Side-chain swaps in a nanobody against a gene transfer agent protein

The target is a gene transfer agent family protein from Asticcacaulis.

Target sequence, possibly a single domain: MSASDTPLINKARGEVVACIGGKDLRLCVTLKALAELETHFDVTGFEALAAKLATMGAKDVWAVLKALVLDEIELPVLHISLAEAIEAIVAAFRAMNDD

Starting nanobody, numbered sequentially along the chain: QVQLQESGGGLVQAGGSLRLSCAASGRTWFILATGWYRQAPGKEREFVATILVGGDTEYADSVKGRFTISRDNAKNTVYLQMNSLKPEDTAVYYCAAGVIFRGGRPVTDASQYDYWGQGTQVTVSS

This is the structural model for those sequences.
């Protein structure tokens, strides 16, 4: 019998779980997240956003991660490595593409 | 459900040309890089060329000046024009696509690529 310590997710929506700063958090590329990212990068449309994601720096990674996390948690209190953040972001976008 | 389908491989005489195509299907909205790798019998898979969504390209030294990578976003297709082919270009050519941003690793690192095609054989006869 598998343990149920992992947060429940709705895979049909493209939700994933990623371990970030020692916590299992739910992530999803929602329409709200995409709109927030368009605002952050000052672009409109998926092609323009994709171009910005290809060249993003460390503080952009932070903004992207914050937009994708579904849980009501204060991310700044976690010690999050760049590698953890990148892996989490990639997992969320892969789930969107693979559904 | 991102799928990559290579086409355009075949047998060609040295000095000839081929154009490989990599058609992407499924949800492809955030494919940030598409590239080509090749593997000759008994050798490790090696980087050939890549193109980023912004248009920047990179080539292996062994193919610079002979191969050109390009993209048609409307068709979700990336092309590899291979000119002045040599017997040492003989290999299975794999299309690869990644959703990852540039990060701290070079775009020539295969770990940057999440999706891989089945491969298409290119054979260059002397």
């Amino acid at each position: 019998m598998s343990a149920s310590d992992t947060p429940l997710i709705n895979k049909a929506r493209g939700e994933v779980v990623a371990c970030i700063g020692g916590k299992d958090l739910r992530l999803c590329v929602t329409l709200k997240a995409l709109a927030e990212l368009e605002t952050h990068f000052d672009v409109t449309g998926f092609e323009a956003l994709a171009a910005k994601l290809a060249t993003m720096g460390a503080k952009d990674v932070w903004a992207v991660l914050k937009a994708l996390v579904l849980d009501e948690i204060e991310l700044p209190v976690l010690h999050i490595s760049l590698a953890e953040a990148i892996e989490a972001i990639v997992a969320a976008f892969r789930a969107m593409n693979d559904d | 459900q991102v799928q990559l389908q290579e086409s355009g491989g075949g047998l060609v005489q040295a000095g000839g040309s081929l154009r490989l195509s990599c058609a992407a299907s499924g949800r492809t909205w955030f494919i940030l890089a598409t590239g080509w790798y090749r593997q000759a019998p008994g050798k490790e898979r090696e980087f050939v060329a890549t193109i980023l969504v912004g248009g920047d390209t990179e080539y292996a030294d062994s193919v610079k000046g002979r191969f050109t990578i390009s993209r048609d976003n409307a068709k979700n297709t990336v092309y590899l024009q291979m000119n002045s082919l040599k017997p040492e270009d003989t290999a299975v050519y794999y299309c690869a696509a990644g959703v990852i941003f540039r990060g701290g690793r070079p775009v020539t690192d295969a770990s940057q690529y999440d999706y891989w095609g089945q491969g298409t054989q290119v054979t260059v006869s002397s």

All structures and binding effects described here are computed predictions, and none is an experimental measurement.

The first variant puts asparagine in place of Asp114 in the nanobody's CDR3, where the aspartate forms a salt bridge with target Arg94. In summary, the swap is a predicted setback, and the starting nanobody remains the parent sequence. No reliable bound arrangement emerges for the variant. Asparagine is about the size of aspartate but is neutral, so the missing charge is the likely cause.

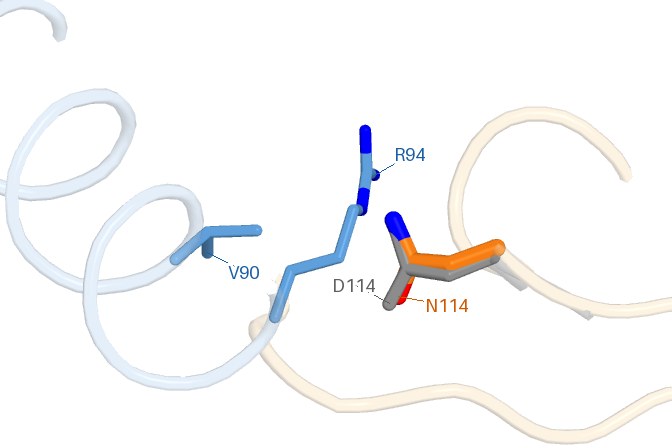
Asparagine in place of Asp114, overlaid on the parent pose beside target Val90 and Arg94, with the old side chain gray, the new one orange and target residues blue. Here and below, any dashes link polar atoms that lie close in one sampled model; the text goes by what most predictions agree on, which may be fewer bonds.

The next variant has tryptophan in place of Val53, a CDR2 residue that rests against target Ala50 and Ala51. The change is predicted to hurt binding, so valine stays. The variant cannot be placed on the target with confidence, but a plausible reading is that the large indole ring lacks room so close to the helix.

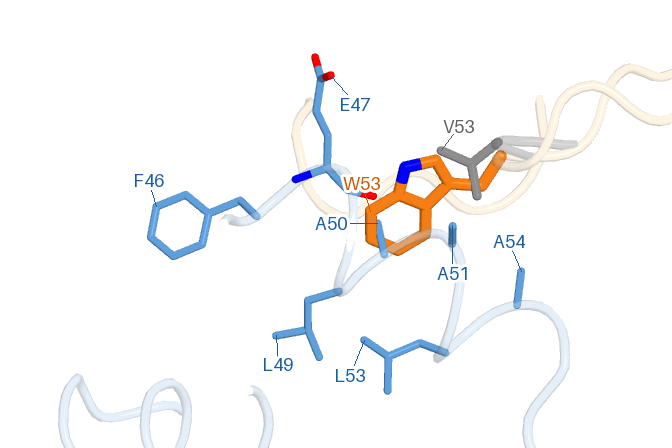
Tryptophan in place of Val53, overlaid on the parent pose, with target Phe46, Glu47, Leu49, Ala50, Ala51, Leu53 and Ala54.

In CDR1, valine goes in place of Arg27. The arginine hydrogen-bonds to the backbone of target Met96, lies against Asn97 and forms a salt bridge with Asp99. Against the target, the valine form is predicted to perform worse than the parent sequence and is set aside. Its binding geometry is uncertain. A short hydrocarbon side chain presumably lacks the reach and charge to engage the target's acidic tail.

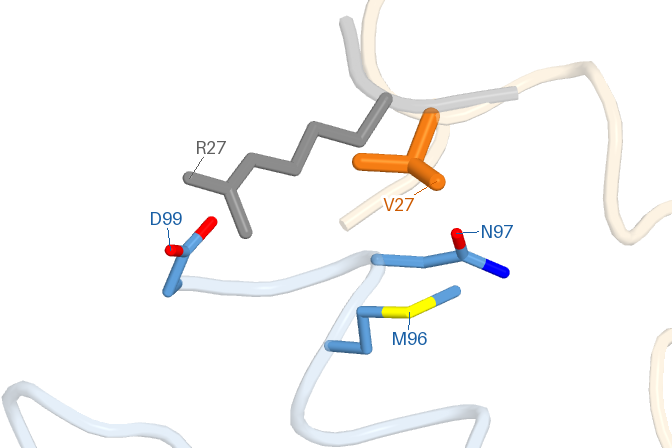
Valine in place of Arg27, overlaid on the parent pose, with target Met96, Asn97 and Asp99.

Another variant combines tyrosine in place of Arg27, methionine in place of Leu32 and methionine in place of Asp114. The two charged residues pair with target Asp99 and Arg94, while Leu32 in CDR1 touches target Ala50, Leu53 and Ala54. All told, this variant is expected to bind more weakly, and the parent sequence stands. The modelled complex is too uncertain to read. Removing both salt bridges could explain the result, which says little about position 32 alone.

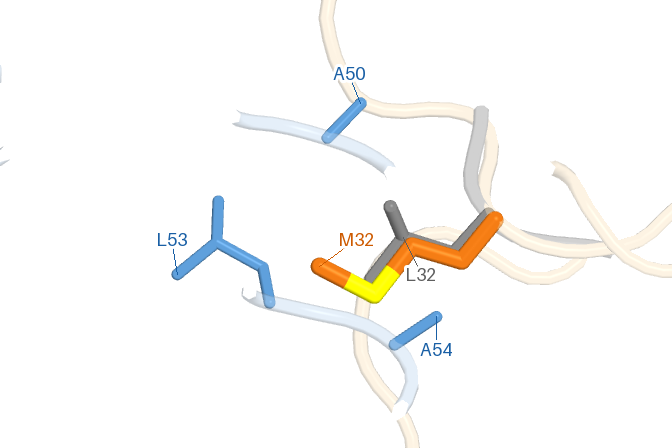
Methionine in place of Leu32, overlaid on the parent pose, with target Ala50, Leu53 and Ala54.

Next come glutamine in place of Thr28 in CDR1 and, in CDR3, tyrosine in place of Arg102 and leucine in place of Gly103. Thr28 grazes target Asn97, Arg102 grazes target Ala54 and Thr55, and Gly103 has no consistent contact. If tested, this variant is predicted to come out ahead, and it becomes the parent sequence.

Gln28 still only brushes target Asn97, Tyr102 makes a backbone-to-backbone hydrogen bond with target Ala54, and Leu103 reaches target Gly57, Ala58 and Leu82. Nanobody Phe30 gains a backbone hydrogen bond to target Asn97 but leaves Leu34 and Leu49, and nanobody Leu32 leaves target Leu53. The added nonpolar contact at position 103 may help, though no single swap can take the credit.

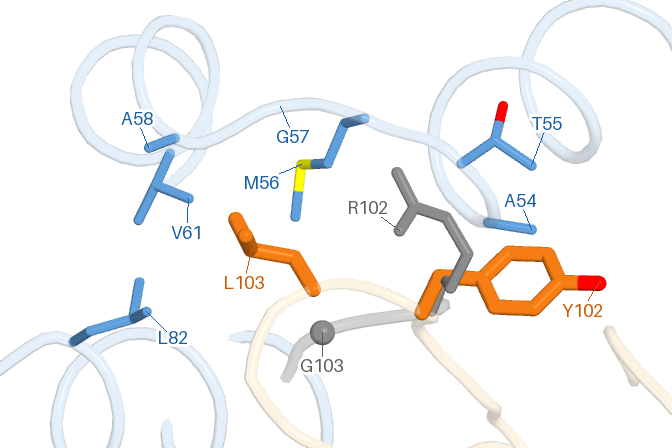
Leucine in place of Gly103 and tyrosine in place of Arg102, with target Ala54 through Ala58, Val61 and Leu82.

The following variant has valine in place of Gly54 in CDR2, with tyrosine in place of both Phe101 and Leu103 in CDR3. Gly54 skims target Ala51, Phe101 nestles among target Leu53, Met56, Ile89 and Val90, and Leu103 meets target Gly57, Ala58 and Leu82. The combined change is roughly neutral for predicted binding and is not kept.

Val54 now contacts target Ala51, while nanobody Val53 loses its hold on target Ala50 and Ala51. Tyr101 and Tyr103 rest only on target Ala54 and Gly57, respectively. Elsewhere, nanobody Val2 meets target Asn97, and nanobody Phe30 regains target Leu34 and Leu49. The gains and losses may cancel.

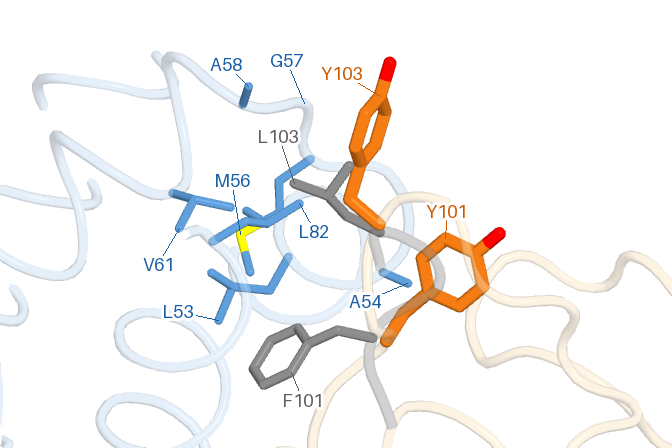
Tyrosine in place of both Leu103 and Phe101, with target Leu53, Ala54, Met56, Gly57, Ala58, Val61 and Leu82.

Now consider lysine in place of Arg27, histidine in place of Phe101 and threonine in place of Tyr115. Arg27 pairs with target Asp99, Phe101 covers the nonpolar patch around target Met56, and Tyr115 in CDR3 lightly touches target Asn97 and Asp98. Against the target, this form is predicted to perform far worse than the parent sequence and is dropped. It yields no dependable pose. A polar histidine may suit the patch poorly, but its effect cannot be separated from the others.

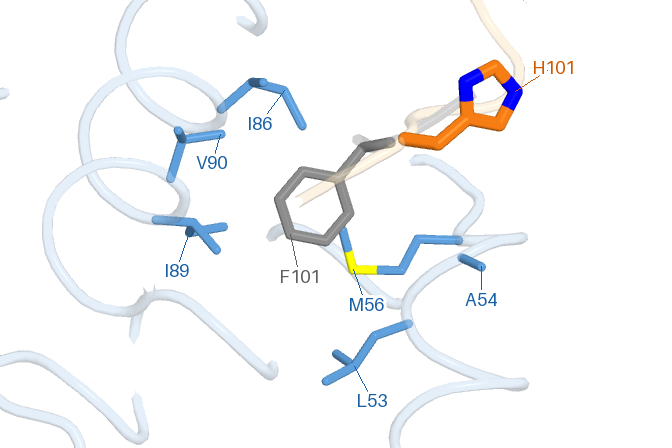
Histidine in place of Phe101, with target Leu53, Ala54, Met56, Ile86, Ile89 and Val90.

A further variant carries serine in place of Arg27, methionine in place of Ile100 and serine in place of Asp114. Ile100 in CDR3 just brushes target Ala54, whereas the other two form salt bridges with target Asp99 and Arg94. All told, the variant is expected to bind much more weakly and is discarded. Its position on the target is unresolved, though the result fits the earlier setbacks from removing either charge alone.

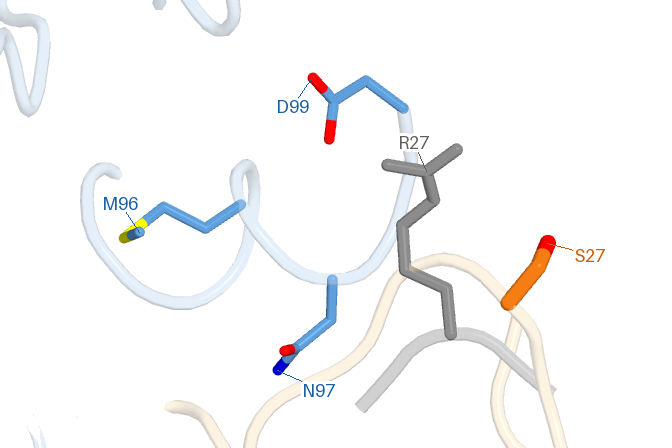
Serine in place of Arg27, overlaid on the parent pose, with target Met96, Asn97 and Asp99.

The next set is tryptophan in place of Leu32, threonine in place of Val53 and tyrosine in place of Ile100. Leu32 lies on target Ala50 and Ala54, Val53 lies on target Ala50 and Ala51, and Ile100 skims target Ala54. If tested, this variant is predicted to fall far behind the parent sequence, which is retained. No trustworthy complex emerges. Bigger rings and an added hydroxyl may fit this alanine-rich surface badly, but the individual effects are unknown.

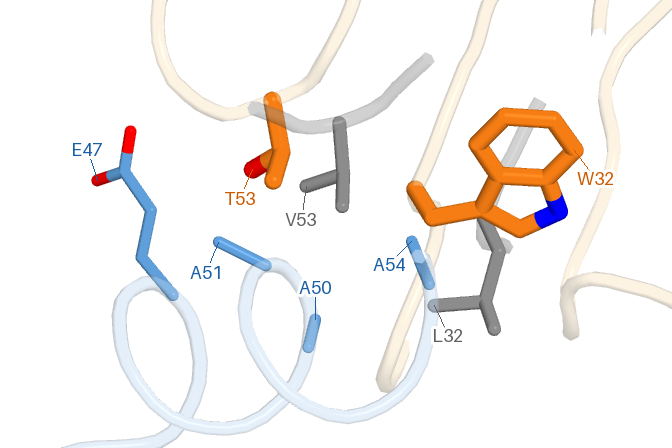
Threonine in place of Val53 and tryptophan in place of Leu32, with target Glu47, Ala50, Ala51 and Ala54.

Back in CDR1, leucine goes in place of Trp29, which leans on target Met96. In summary, this is a predicted improvement, and Leu29 joins the parent sequence. The leucine keeps the contact with target Met96, and nanobody Leu103 picks up target Ile86. The smaller side chain may let the loops settle better, although the local contacts do not explain the gain.

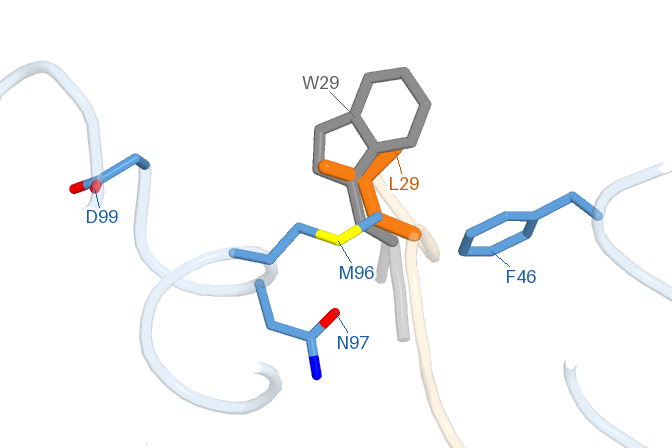
Leucine in place of Trp29, with target Phe46, Met96, Asn97 and Asp99.

In CDR3, glutamate goes in place of Gln112, which has a backbone hydrogen bond to target Arg94. The change is predicted to hurt binding, so glutamine stays. Glu112 hardly meets target Arg94, and nanobody Arg27 no longer lies against target Asp99. No new salt bridge appears, perhaps because nanobody Asp114 already supplies the target arginine with an acidic partner.

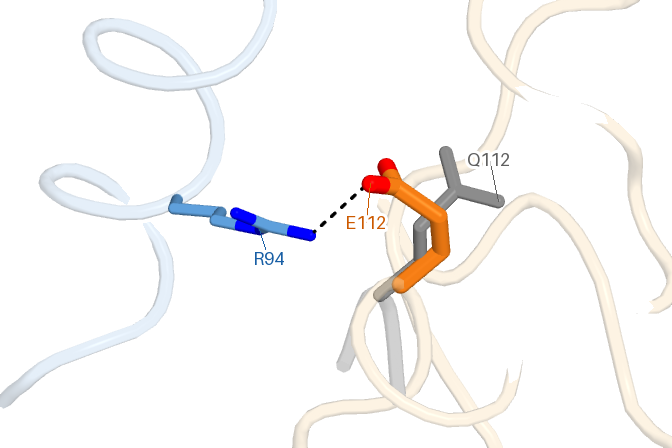
Glutamate in place of Gln112, with target Arg94.

Another variant has asparagine in place of Phe101, whose ring sits among target Leu53, Met56, Ile89 and Val90. Against the target, the asparagine form is predicted to perform far worse than the parent sequence and is not kept. Asn101 touches target Ala54 and hydrogen-bonds to its backbone, but leaves the nonpolar patch. Nanobody Val99 also loses target Val90, and contacts around the target's tail rearrange. The new hydrogen bond apparently cannot make up for the lost hydrophobic packing.

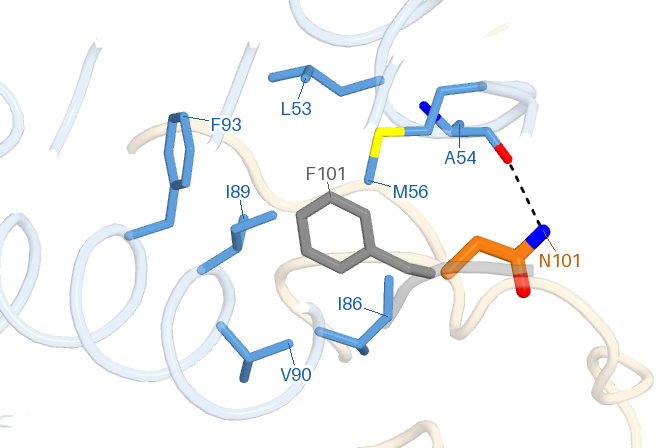
Asparagine in place of Phe101, with target Leu53, Ala54, Met56, Ile86, Ile89, Val90 and Phe93.

Next is leucine in place of Phe30, a CDR1 residue that contacts target Phe46, Ala50, Leu53 and Phe93 and has a backbone hydrogen bond to Asn97. All told, this variant is expected to bind far more weakly, and phenylalanine stays. There is no convincing pose to inspect. Since leucine is also hydrophobic, the site probably needs the size and flat face of an aromatic ring.

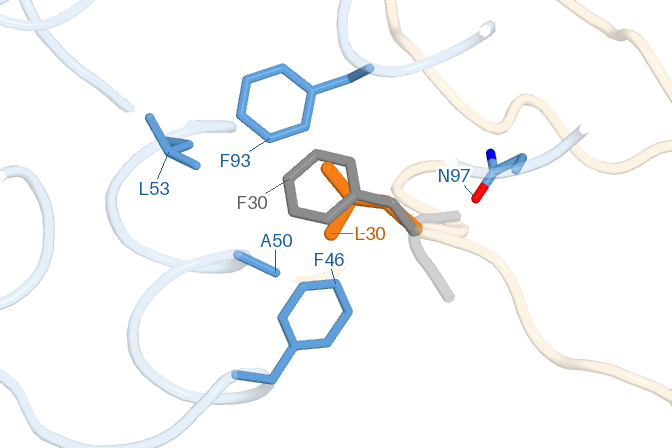
Leucine in place of Phe30, overlaid on the parent pose, with target Phe46, Ala50, Leu53, Phe93 and Asn97.

The following variant puts histidine in place of Arg27, which in this parent sequence hydrogen-bonds to the backbones of target Met96 and Asp98 and lies against Asp99. If tested, it is predicted to come out behind, so arginine is retained. His27 only grazes target Asn97 and Asp99, and nanobody Leu103 loses target Ile86. Shorter and mostly uncharged, histidine probably shares valine's shortcomings here.

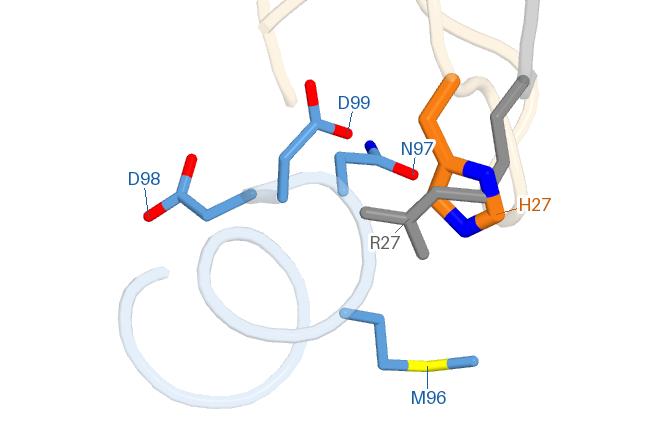
Histidine in place of Arg27, with target Met96, Asn97, Asp98 and Asp99.

In CDR3, arginine goes in place of Tyr102, returning this position to its starting residue. The tyrosine's backbone hydrogen-bonds to that of target Ala54. In summary, the swap is a large predicted improvement, and the variant becomes the parent sequence.

Arg102 keeps the same backbone bond. Nanobody Leu29 gains target Asn97, while nanobody Arg27 and Asp114 lose close packing with target Asp99 and Arg94, respectively. These shifts do not account for the size of the gain. The result does suggest that tyrosine was not what helped in the earlier three-swap variant.

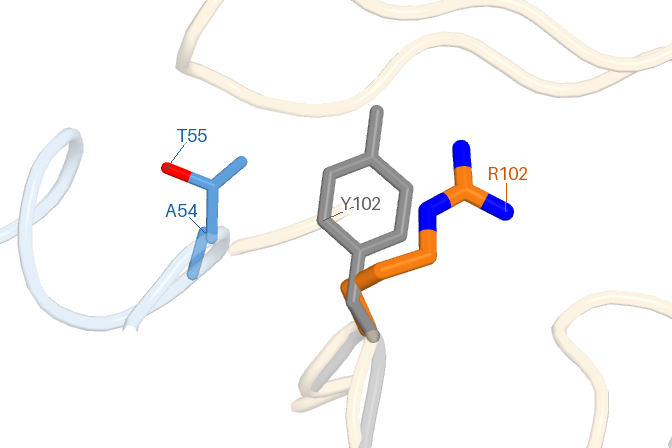
Arginine in place of Tyr102, with target Ala54 and Thr55.

Another CDR3 variant has isoleucine in place of Val99, phenylalanine in place of Leu103 and isoleucine in place of Arg105. Val99 touches target Phe93 and Arg94, Leu103 touches target Gly57 and Ile86, and Arg105 forms a salt bridge with target Glu87. The change is predicted to hurt binding greatly and is not carried forward.

Ile99 adds target Val90, Phe103 shifts to target Val61 and Leu82, and Ile105 makes no lasting contact. Nanobody Asp114 and Tyr115 gain contacts with target Arg94 and Asp98, but nanobody Arg27 and Leu29 lose theirs with target Asn97. The missing salt bridge may matter, as may crowding by the larger side chains.

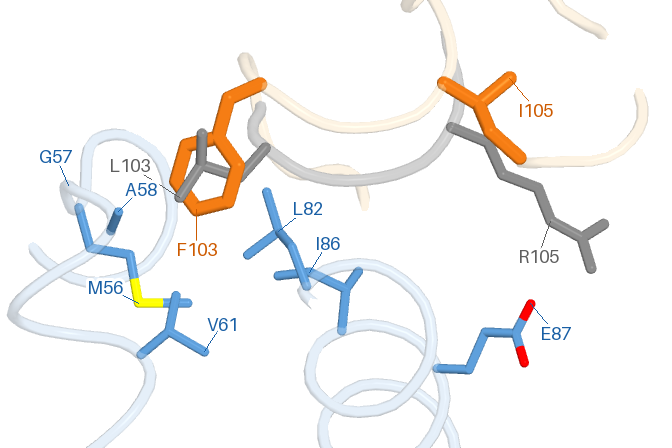
Phenylalanine in place of Leu103 and isoleucine in place of Arg105, with target Met56, Gly57, Ala58, Val61, Leu82, Ile86 and Glu87.

The best design overall has glutamine in place of Thr28, leucine in place of Trp29 and leucine in place of Gly103. It is predicted to bind far better than the starting nanobody, and its interface is modelled with confidence.

Its sequence: QVQLQESGGGLVQAGGSLRLSCAASGRQLFILATGWYRQAPGKEREFVATILVGGDTEYADSVKGRFTISRDNAKNTVYLQMNSLKPEDTAVYYCAAGVIFRLGRPVTDASQYDYWGQGTQVTVSS

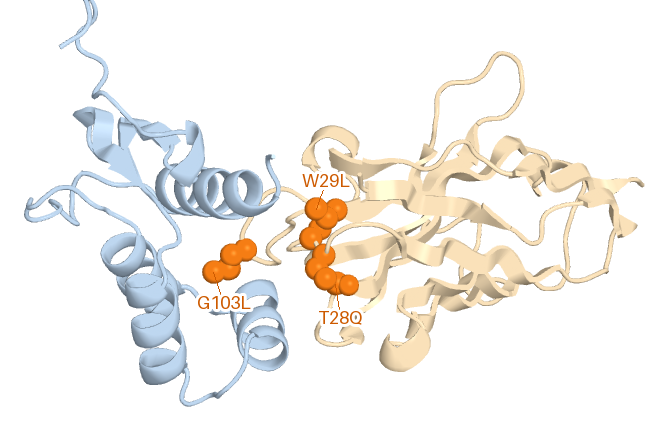
The whole final complex, with the target pale blue, the nanobody pale orange and the side chains that differ from the start as orange spheres.

For this target, the predictions favor a binder with two aromatic anchors: Phe30 against target Phe46, Ala50 and Phe93, and Phe101 against target Leu53, Met56, Ile89, Val90 and Phe93. Around them they favor modest aliphatic side chains, with Leu32 and Val53 on the alanine-rich helix, Val99 beside target Phe93, and leucine over tryptophan at position 29. Leu103 extends the contact to target Gly57 and Ile86, though its benefit is never separated from that of Gln28.

At the edges, the predictions favor matched charges: nanobody Arg27 with target Asp99, nanobody Asp114 with target Arg94 and, less certainly, nanobody Arg105 with target Glu87. They also strongly prefer arginine to tyrosine at position 102. They argue against giving up either aromatic anchor, putting a bulky ring at position 53, neutralizing the paired charges or placing glutamate at position 112.